# Side-chain replacements in a minibinder against GrpE

The target is protein GrpE from a Deltaproteobacteria bacterium: MLITKRIFSPNRGIRAVDENILKGKDELQEEGREQDASGSPSASKDGRRKHEKLKQEMETLRKDLQEAKQEAEQLKDRWMRAAAELDNYKKRSLRDREDLLRQAQERVIREFLPVLDNLQRALAHANNRESTEGLLEGIQMIERQFLSALEKLGVTPMEVLHQTFDPGKHEAMMQVESEEHEPNTVVQELEKGYLWQDRLLRPAKVAVSKRKQA

The starting design is a 72-residue minibinder: NRQARRQRMVAVLQKIQELFEQFFELLESGDEIDPEEQAEMYAELAERLREYAREFQRLLEEEEEEERRRRR

Computed backbone of the complex, before any changes:
């Protein structure tokens, strides 16, 4: 990197500085000899001319240095902006990746919930019949395995009975007249709702109370 | 045949269980897979799971209808 600052892409300033200093001294001496035709033999005139050429060379070197400093500063600014843009892109890309995967995972879990519903329905019907004992036993084992696995993932059922209706977590399918409960209270669970890692996965479908008319 | 239907119901549930196990494996070891490829793998699992879930539901509805006929 430090070598690149001196040898970076055809930056004439660095080469010109080193060679111009050496050539300038030689050229100042040669131009002092140009005055010979005038016939004015003065060492003070030759010294004055060499001094003026050296001043011009120093001025040129100062401009080249200033240009190189400005170019270095501009490159530094571009590099810093590019680095910041890359960092912002990386942060956004990671967030987008996490969101994409979360949505895909959620879809799998959602497709599993109807299976649980049908297992529960099958168990409720099978318990009312004597001749299905082998099927019931297999279904019960599978249901327990599924529930355990979902619990480990952080999928939890909602408790909704006798709670106040919450439209953010519940879907009201019907209203039932009730004297026993405050209005807008969940009185029946029609379909179990689920949370995944504290996010709503599926709302509970419920029946809510309404005031009996006078 | 009622026995054949019940055997098929268990087999369908076992396939669903296999898909769920594949889901867990992908959750645990998916970090080394390209994110778009992972998402496609989850989408395939969801579609397969949906297909077997619909088959289980159909078989269950047939079982329930046969139960109603036997009670008449």
């Amino acid at each position: 990197m430090l070598i690149t600052k001196r040898i970076f892409s055809p930056n004439r300033g660095i080469r010109a500085v080193d060679e111009n200093i050496l050539k300038g001294k030689d050229e100042l001496q040669e131009e002092g000899r140009e005055q010979d035709a005038s016939g004015s033999p003065s060492a003070s005139k030759d010294g004055r001319r060499k001094h003026e050429k050296l001043k011009q060379e120093m001025e040129t070197l100062r401009k080249d240095l200033q240009e190189a400093k400005q170019e270095a500063e501009q490159l530094k600014d571009r590099w810093m902006r590019a680095a910041a843009e890359l960092d912002n892109y990386k942060k956004r890309s990671l967030r987008d990746r996490e969101d994409l995967l979360r949505q895909a995972q959620e879809r799998v879990i959602r497709e599993f919930l109807p299976v649980l519903d049908n297992l529960q329905r099958a168990l409720a019907h099978a318990n009312n019949r004597e001749s299905t004992e082998g099927l019931l036993e297999g279904i019960q084992m599978i249901e327990r395995q599924f529930l355990s696995a979902l619990e480990k993932l952080g999928v939890t059922p909602m408790e909704v009975l006798h709670q106040t209706f919450d439209p953010g977590k519940h879907e009201a399918m019907m209203q039932v007249e009730s004297e026993e409960h405050e209005p807008n209270t969940v009185v029946q669970e029609l379909e179990k709702g689920y949370l995944w890692q504290d996010r709503l996965l599926r709302p509970a479908k419920v029946a809510v109370s309404k005031r009996k008319q006078a | 045949n009622r026995q054949a239907r019940r055997q098929r119901m268990v087999a369908v549930l076992q396939k669903i269980q296999e898909l769920f196990e594949q889901f867990f494996e992908l959750l645990e070891s998916g970090d080394e897979i390209d994110p778009e490829e992972q998402a496609e793998m989850y989408a395939e699992l969801a579609e397969r799971l949906r297909e077997y879930a619909r088959e289980f539901q159909r078989l269950l509805e047939e079982e329930e209808e046969e139960e109603r006929r036997r009670r008449r």

The site is largely helical and runs from target Arg97 to Leu153. Its hydrophobic surface includes Val108, Phe112, Leu135, Ile142 and Phe146, with charged residues such as Arg107, Glu111 and Arg121 alongside. The binder lays two helices against it. Below, residues numbered up to 72 are the binder's, and higher numbers are the target's.

All structures and binding effects here come from computation, not measurement. Each variant is made from and compared with the incumbent, the best design so far.

## F20M

F20M, in the binder's first helix, is predicted to favor binding. Phe20 packs against target Phe112, Ala149 and Leu150, whereas Met20 exchanges Leu150 for Phe146. Nearby, binder Phe23 gains contact with Phe112 as Ile16 loses it. A flexible hydrophobic chain may fit here more easily than a rigid ring. This variant becomes the incumbent.

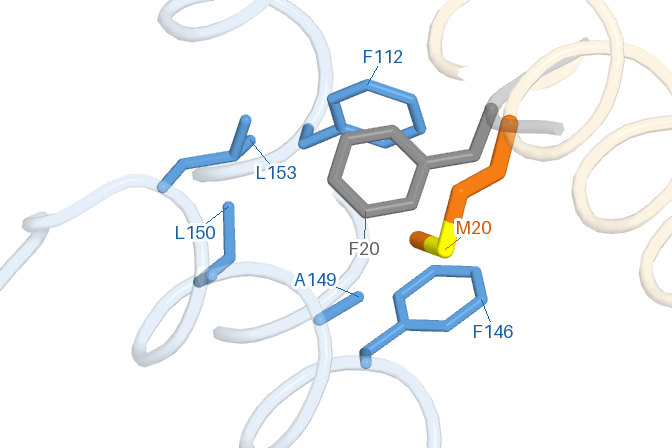
F20M, with the old side chain in gray, the new in orange, and target Phe112, Phe146, Ala149, Leu150 and Leu153 in blue. In every panel, a dashed line is a polar contact in that particular model; the text counts only contacts that most of the models share.

## L49Y+E61K

Consider L49Y+E61K, which is expected to worsen binding. Tyr49 meets target Glu111 and Phe112 just as leucine does, while Lys61 gives up a marginal contact with Arg121. The larger, more polar ring may fit poorly, but the two effects cannot be separated. Neither replacement is kept.

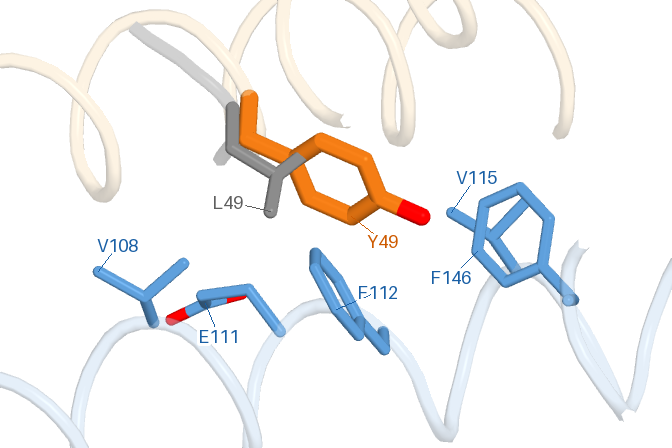
L49Y beside target Val108, Glu111, Phe112 and Val115.

## Y42M+R71G

With Y42M+R71G, the binder is predicted to grip the target less well. Met42 still covers target Ala104, Gln105 and Val108 but lacks tyrosine's hydrogen bond to Gln105. Gly71 removes both a contact and a like-charge pairing with Arg129. The missing hydrogen bond or glycine's low helix propensity could be responsible. The incumbent stands.

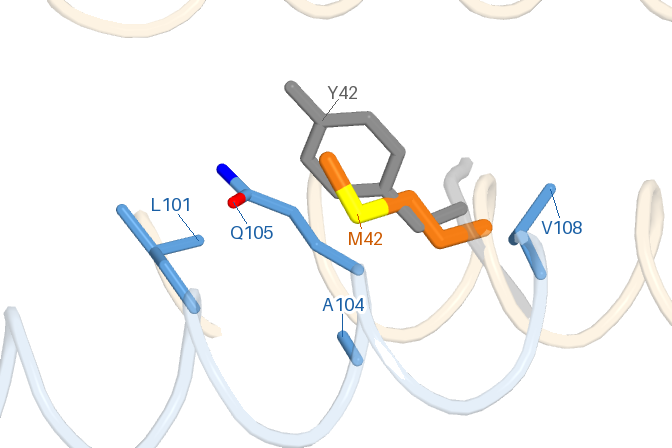
Y42M with target Leu101, Ala104, Gln105 and Val108.

## M20I

If the binder acquires M20I, the modelled complex is less stable. Ile20 retains target Phe112 and Phe146 but no longer reaches Ala149. Its shorter, β-branched shape probably fills the space less well, so hydrophobicity alone seems insufficient. Met20 stays.

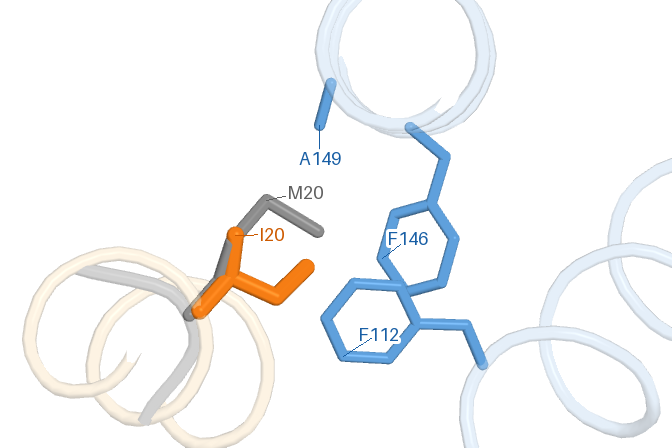
M20I with target Phe112, Phe146 and Ala149.

## Y42R+L45D

Y42R+L45D strongly disfavors predicted binding and is discarded. In the incumbent, Tyr42 rests on target Val108 and Leu45 grazes it. The variant cannot be placed reliably, so its contacts are unknown. Charges are plausibly costly beside this nonpolar surface, though neither replacement can be singled out.

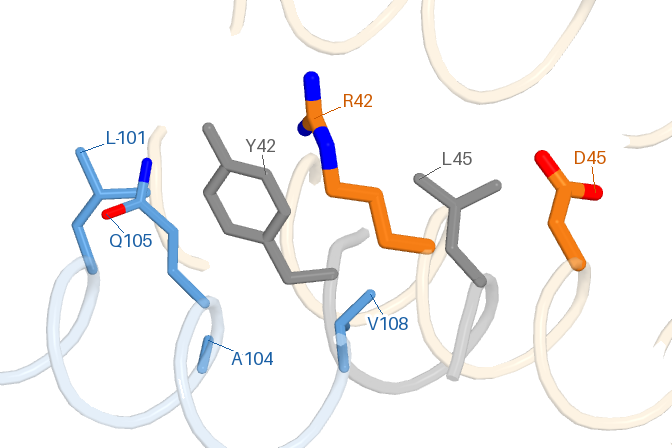
Y42R+L45D with target Leu101, Ala104, Gln105 and Val108.

## Y42K

Consider Y42K alone, which is expected to worsen binding greatly. Again no dependable arrangement emerges, but here one replacement accounts for the loss. Lysine presumably cannot reproduce the ring's packing on target Ala104 and Val108, and burying its charge would be expensive. Tyr42 is retained.

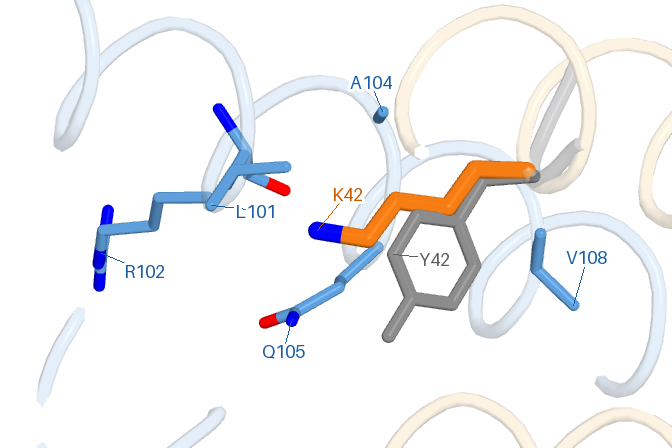
Y42K, laid onto the incumbent's pose, with target Leu101, Ala104, Gln105 and Val108.

## Q17E

With Q17E, the binder's computed grip is about the same. Gln17 touches target Ile142 and hydrogen-bonds to Gln145, while Glu17 only brushes Gln145 and Phe146. The hydrogen bond appears to add little, as is common where water can substitute. The replacement is not adopted.

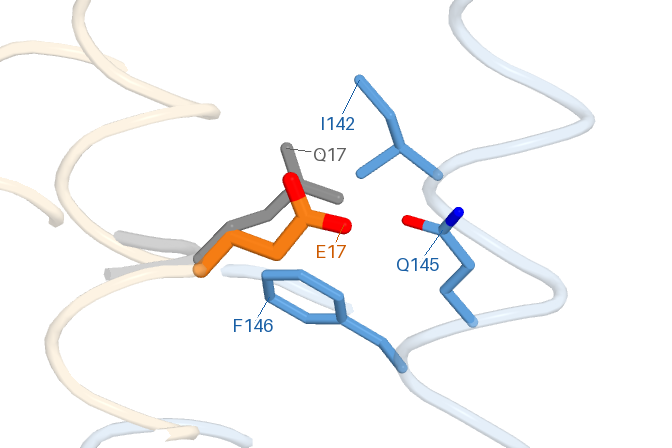
Q17E with target Ile142, Gln145 and Phe146.

## V10F+E64D

If the binder acquires V10F+E64D, the complex is predicted to be more stable. Val10 scarcely reaches target Leu135, but Phe10 spreads over Leu135, Gly138, Ile139 and Ile142. Glycine has no side chain and so can leave room for a ring on a helix surface. The shorter Asp64 loses the salt bridge to Arg121 and most contact with His125. The new packing is the likelier source of the gain, although this pair alone cannot establish that. Both replacements join F20M in the incumbent.

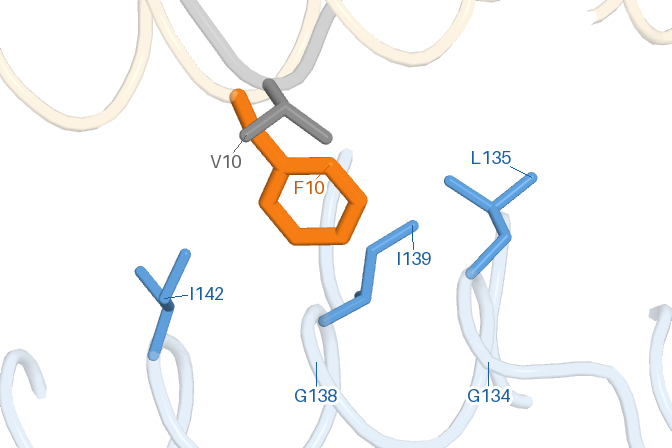
V10F with target Gly134, Leu135, Gly138, Ile139 and Ile142.

## P35F+D64E

P35F+D64E has a neutral influence on predicted binding. Phe35 adds target Leu100 to proline's contacts with Arg97 and Leu101, and Glu64 restores the salt bridge to Arg121. These additions bring no evident benefit, and neither is kept.

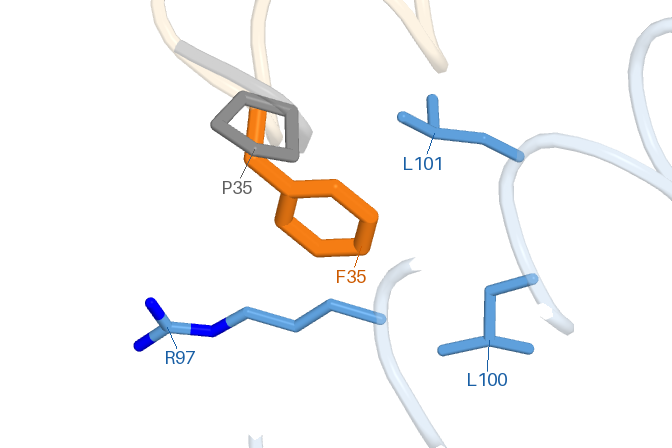
P35F with target Arg97, Leu100 and Leu101.

## E67D

Consider E67D, which is expected to leave binding alone. Glu67 hardly meets target Arg129, whereas Asp67 forms a salt bridge with this loop residue. Meanwhile, binder Arg50 loses its bridge to Glu111, perhaps offsetting the gain. Glu67 stays.

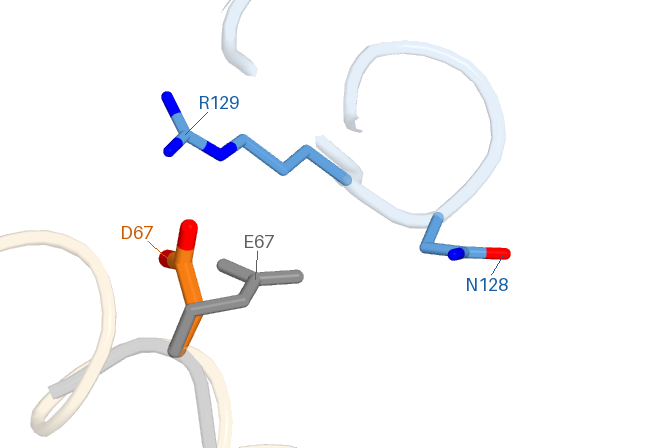
E67D with target Asn128 and Arg129.

## P35F+E47D

With P35F+E47D, the modelled binder holds the target about as well as before. Phe35 again adds target Leu100, and Asp47 forms a salt bridge with Arg107 where Glu47 has no lasting partner. Exposed ion pairs often barely repay the cost of shedding water, which may apply here. The incumbent is unchanged.

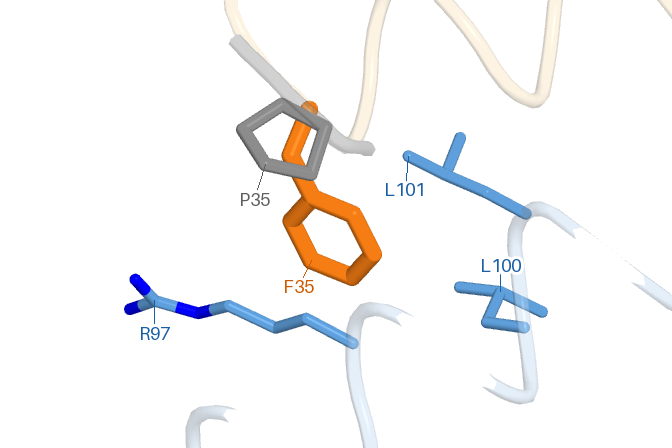
P35F beside target Arg97, Leu100 and Leu101.

## D64E

If the binder acquires D64E alone, the predicted complex is about as stable as before. Glu64 turns glancing contacts into a salt bridge with target Arg121 and a hydrogen bond with His125. Because this reversion is neutral, the earlier gain from V10F+E64D can be assigned to Phe10. The incumbent keeps Asp64.

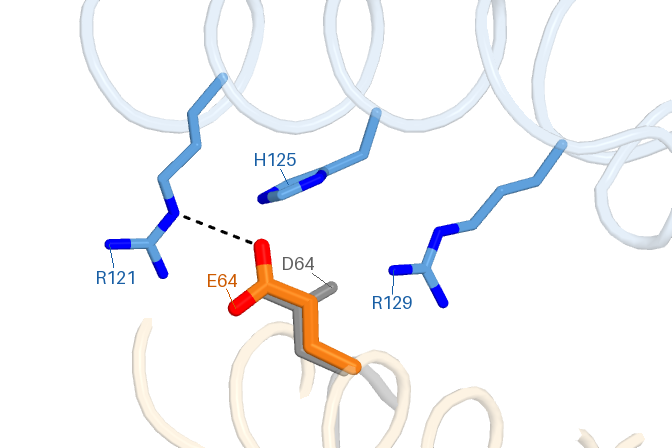
D64E with target Arg121, His125 and Arg129.

## L49K+E67M

L49K+E67M is computed to disfavor binding strongly and is dropped. Leu49 lies against target Glu111 and Phe112, while Glu67 only skims Arg129. The variant yields no trustworthy bound structure. A charge beside Phe112 is the more plausible cause, but that replacement is not tested alone.

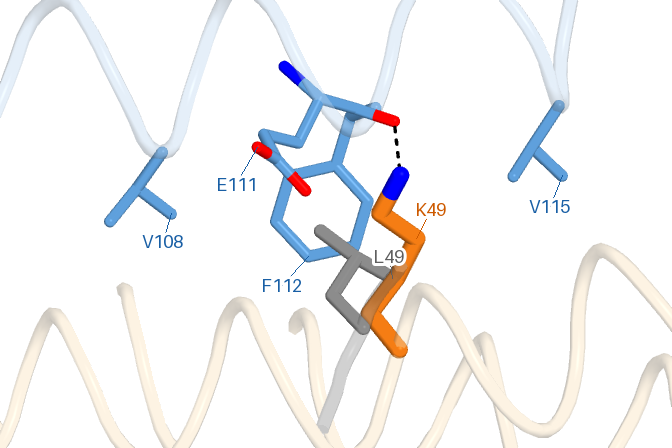
L49K with target Val108, Glu111, Phe112 and Val115.

## A46R+E63D

Consider A46R+E63D, which greatly worsens predicted binding. Ala46 sits against target Arg107 and Val108. Arg46 keeps Arg107 and gains a salt bridge to Glu111 but loses Val108, while Asp63 loses a faint contact with Leu135. Position 46 may need a small side chain, although E63D could contribute. Both are rejected.

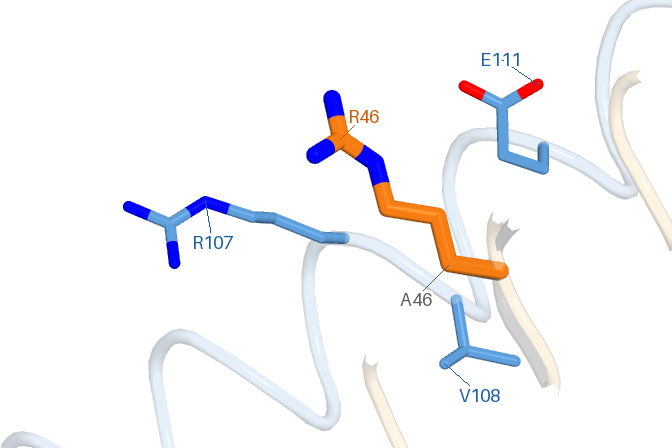
A46R with target Arg107, Val108 and Glu111.

## F23M+Q57N

With F23M+Q57N, the binder is expected to grip far less well. Met23 preserves the ring's contacts with target Gln105, Val108 and Ile109 but misses Leu153. Asn57 keeps Asn118 and adds a hydrogen bond to Arg121. Lost aromatic packing is a reasonable but unproven explanation. The incumbent stands.

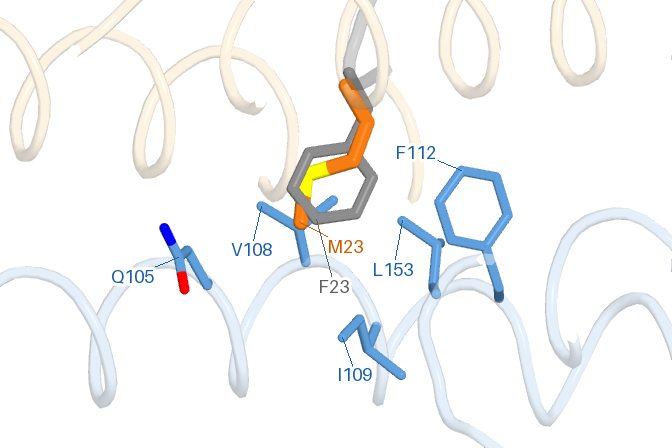
F23M with target Gln105, Val108, Ile109, Phe112 and Leu153.

## L19A

If the binder acquires L19A, the computed complex is less stable. Leu19 only grazes target Phe112, and Ala19 makes no persistent contact, so direct contacts explain little. Leucine may instead support the binder's own packing, and it is retained.

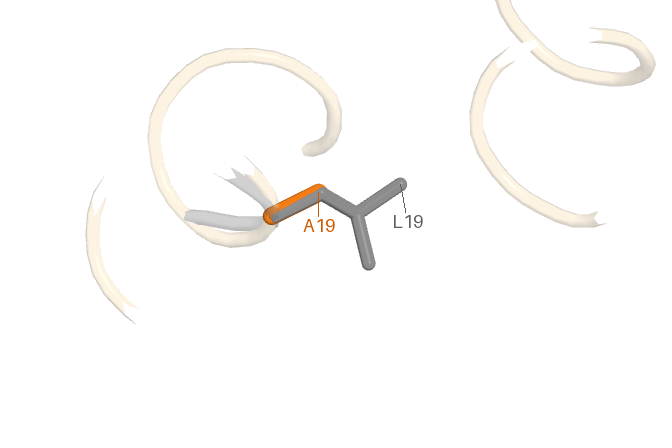
L19A, with no target residue near enough to be drawn.

## E63W

E63W has a neutral influence on modelled binding. Trp63 lies against target Thr132 and Leu135, where glutamate makes only slight contact with Leu135. Extra aromatic surface apparently offers little at this position, and the variant is set aside.

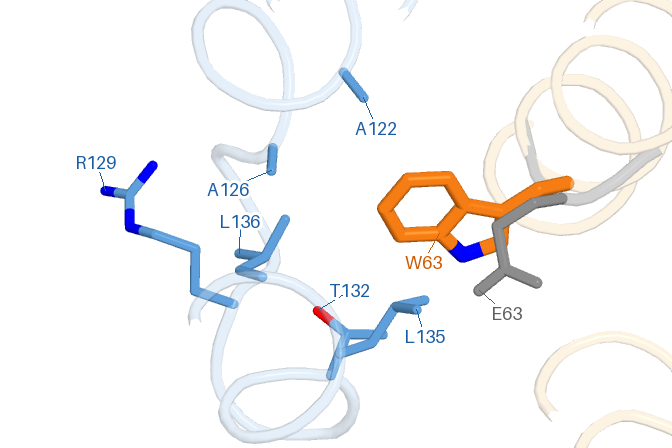
E63W with target Ala122, Arg129, Thr132 and Leu135.

## A39G+A43I

Consider A39G+A43I, which is predicted to worsen binding. Gly39 loses alanine's packing on target Leu100, and binder Pro35 loses Leu101. Ile43, like alanine, only just reaches Arg107. Glycine may loosen the helix, but β-branched isoleucine could share the cost. Neither is carried forward.

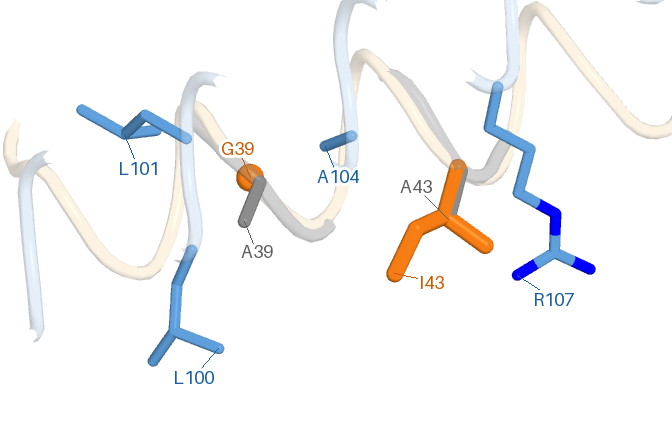
A39G+A43I with target Leu100, Leu101, Ala104 and Arg107.

## The final design and what the target favors

The best design carries V10F+F20M+E64D and is predicted to bind far better than the start, with a confidently modelled interface.

Its sequence is: NRQARRQRMFAVLQKIQELMEQFFELLESGDEIDPEEQAEMYAELAERLREYAREFQRLLEEEDEEERRRRR

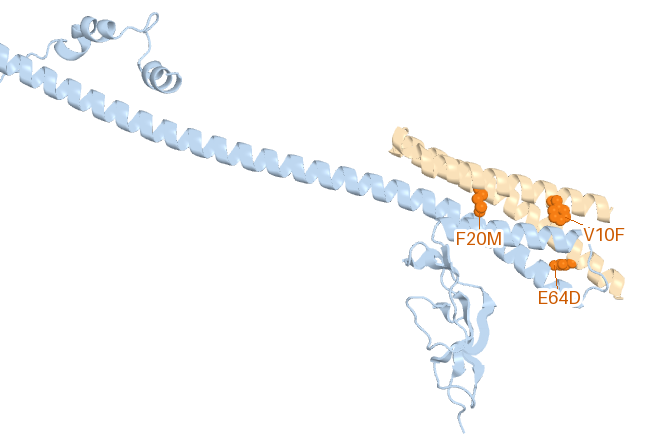
The final complex, with the target in pale blue, the binder in pale orange, and side chains that differ from the start as orange spheres.

The predictions favor well-fitted hydrophobic packing along both binder helices. On the first, they favor an aromatic ring at position 10, over target Gly138 and its neighbors, and flexible methionine over phenylalanine or isoleucine at position 20. Leu19 is worth keeping despite its slight contact. On the second, they favor Tyr42, which combines packing with a hydrogen bond to target Gln105. Paired replacements suggest, less firmly, keeping aromatic Phe23, aliphatic Leu49 and small alanines at positions 39 and 46.

The predictions argue against a charge at position 42, and probably at 45, 46 and 49, near target Val108 and Phe112. Variants with added salt bridges at positions 47, 64 and 67, or larger rings at 35 and 63, are tolerated but bring no predicted gain.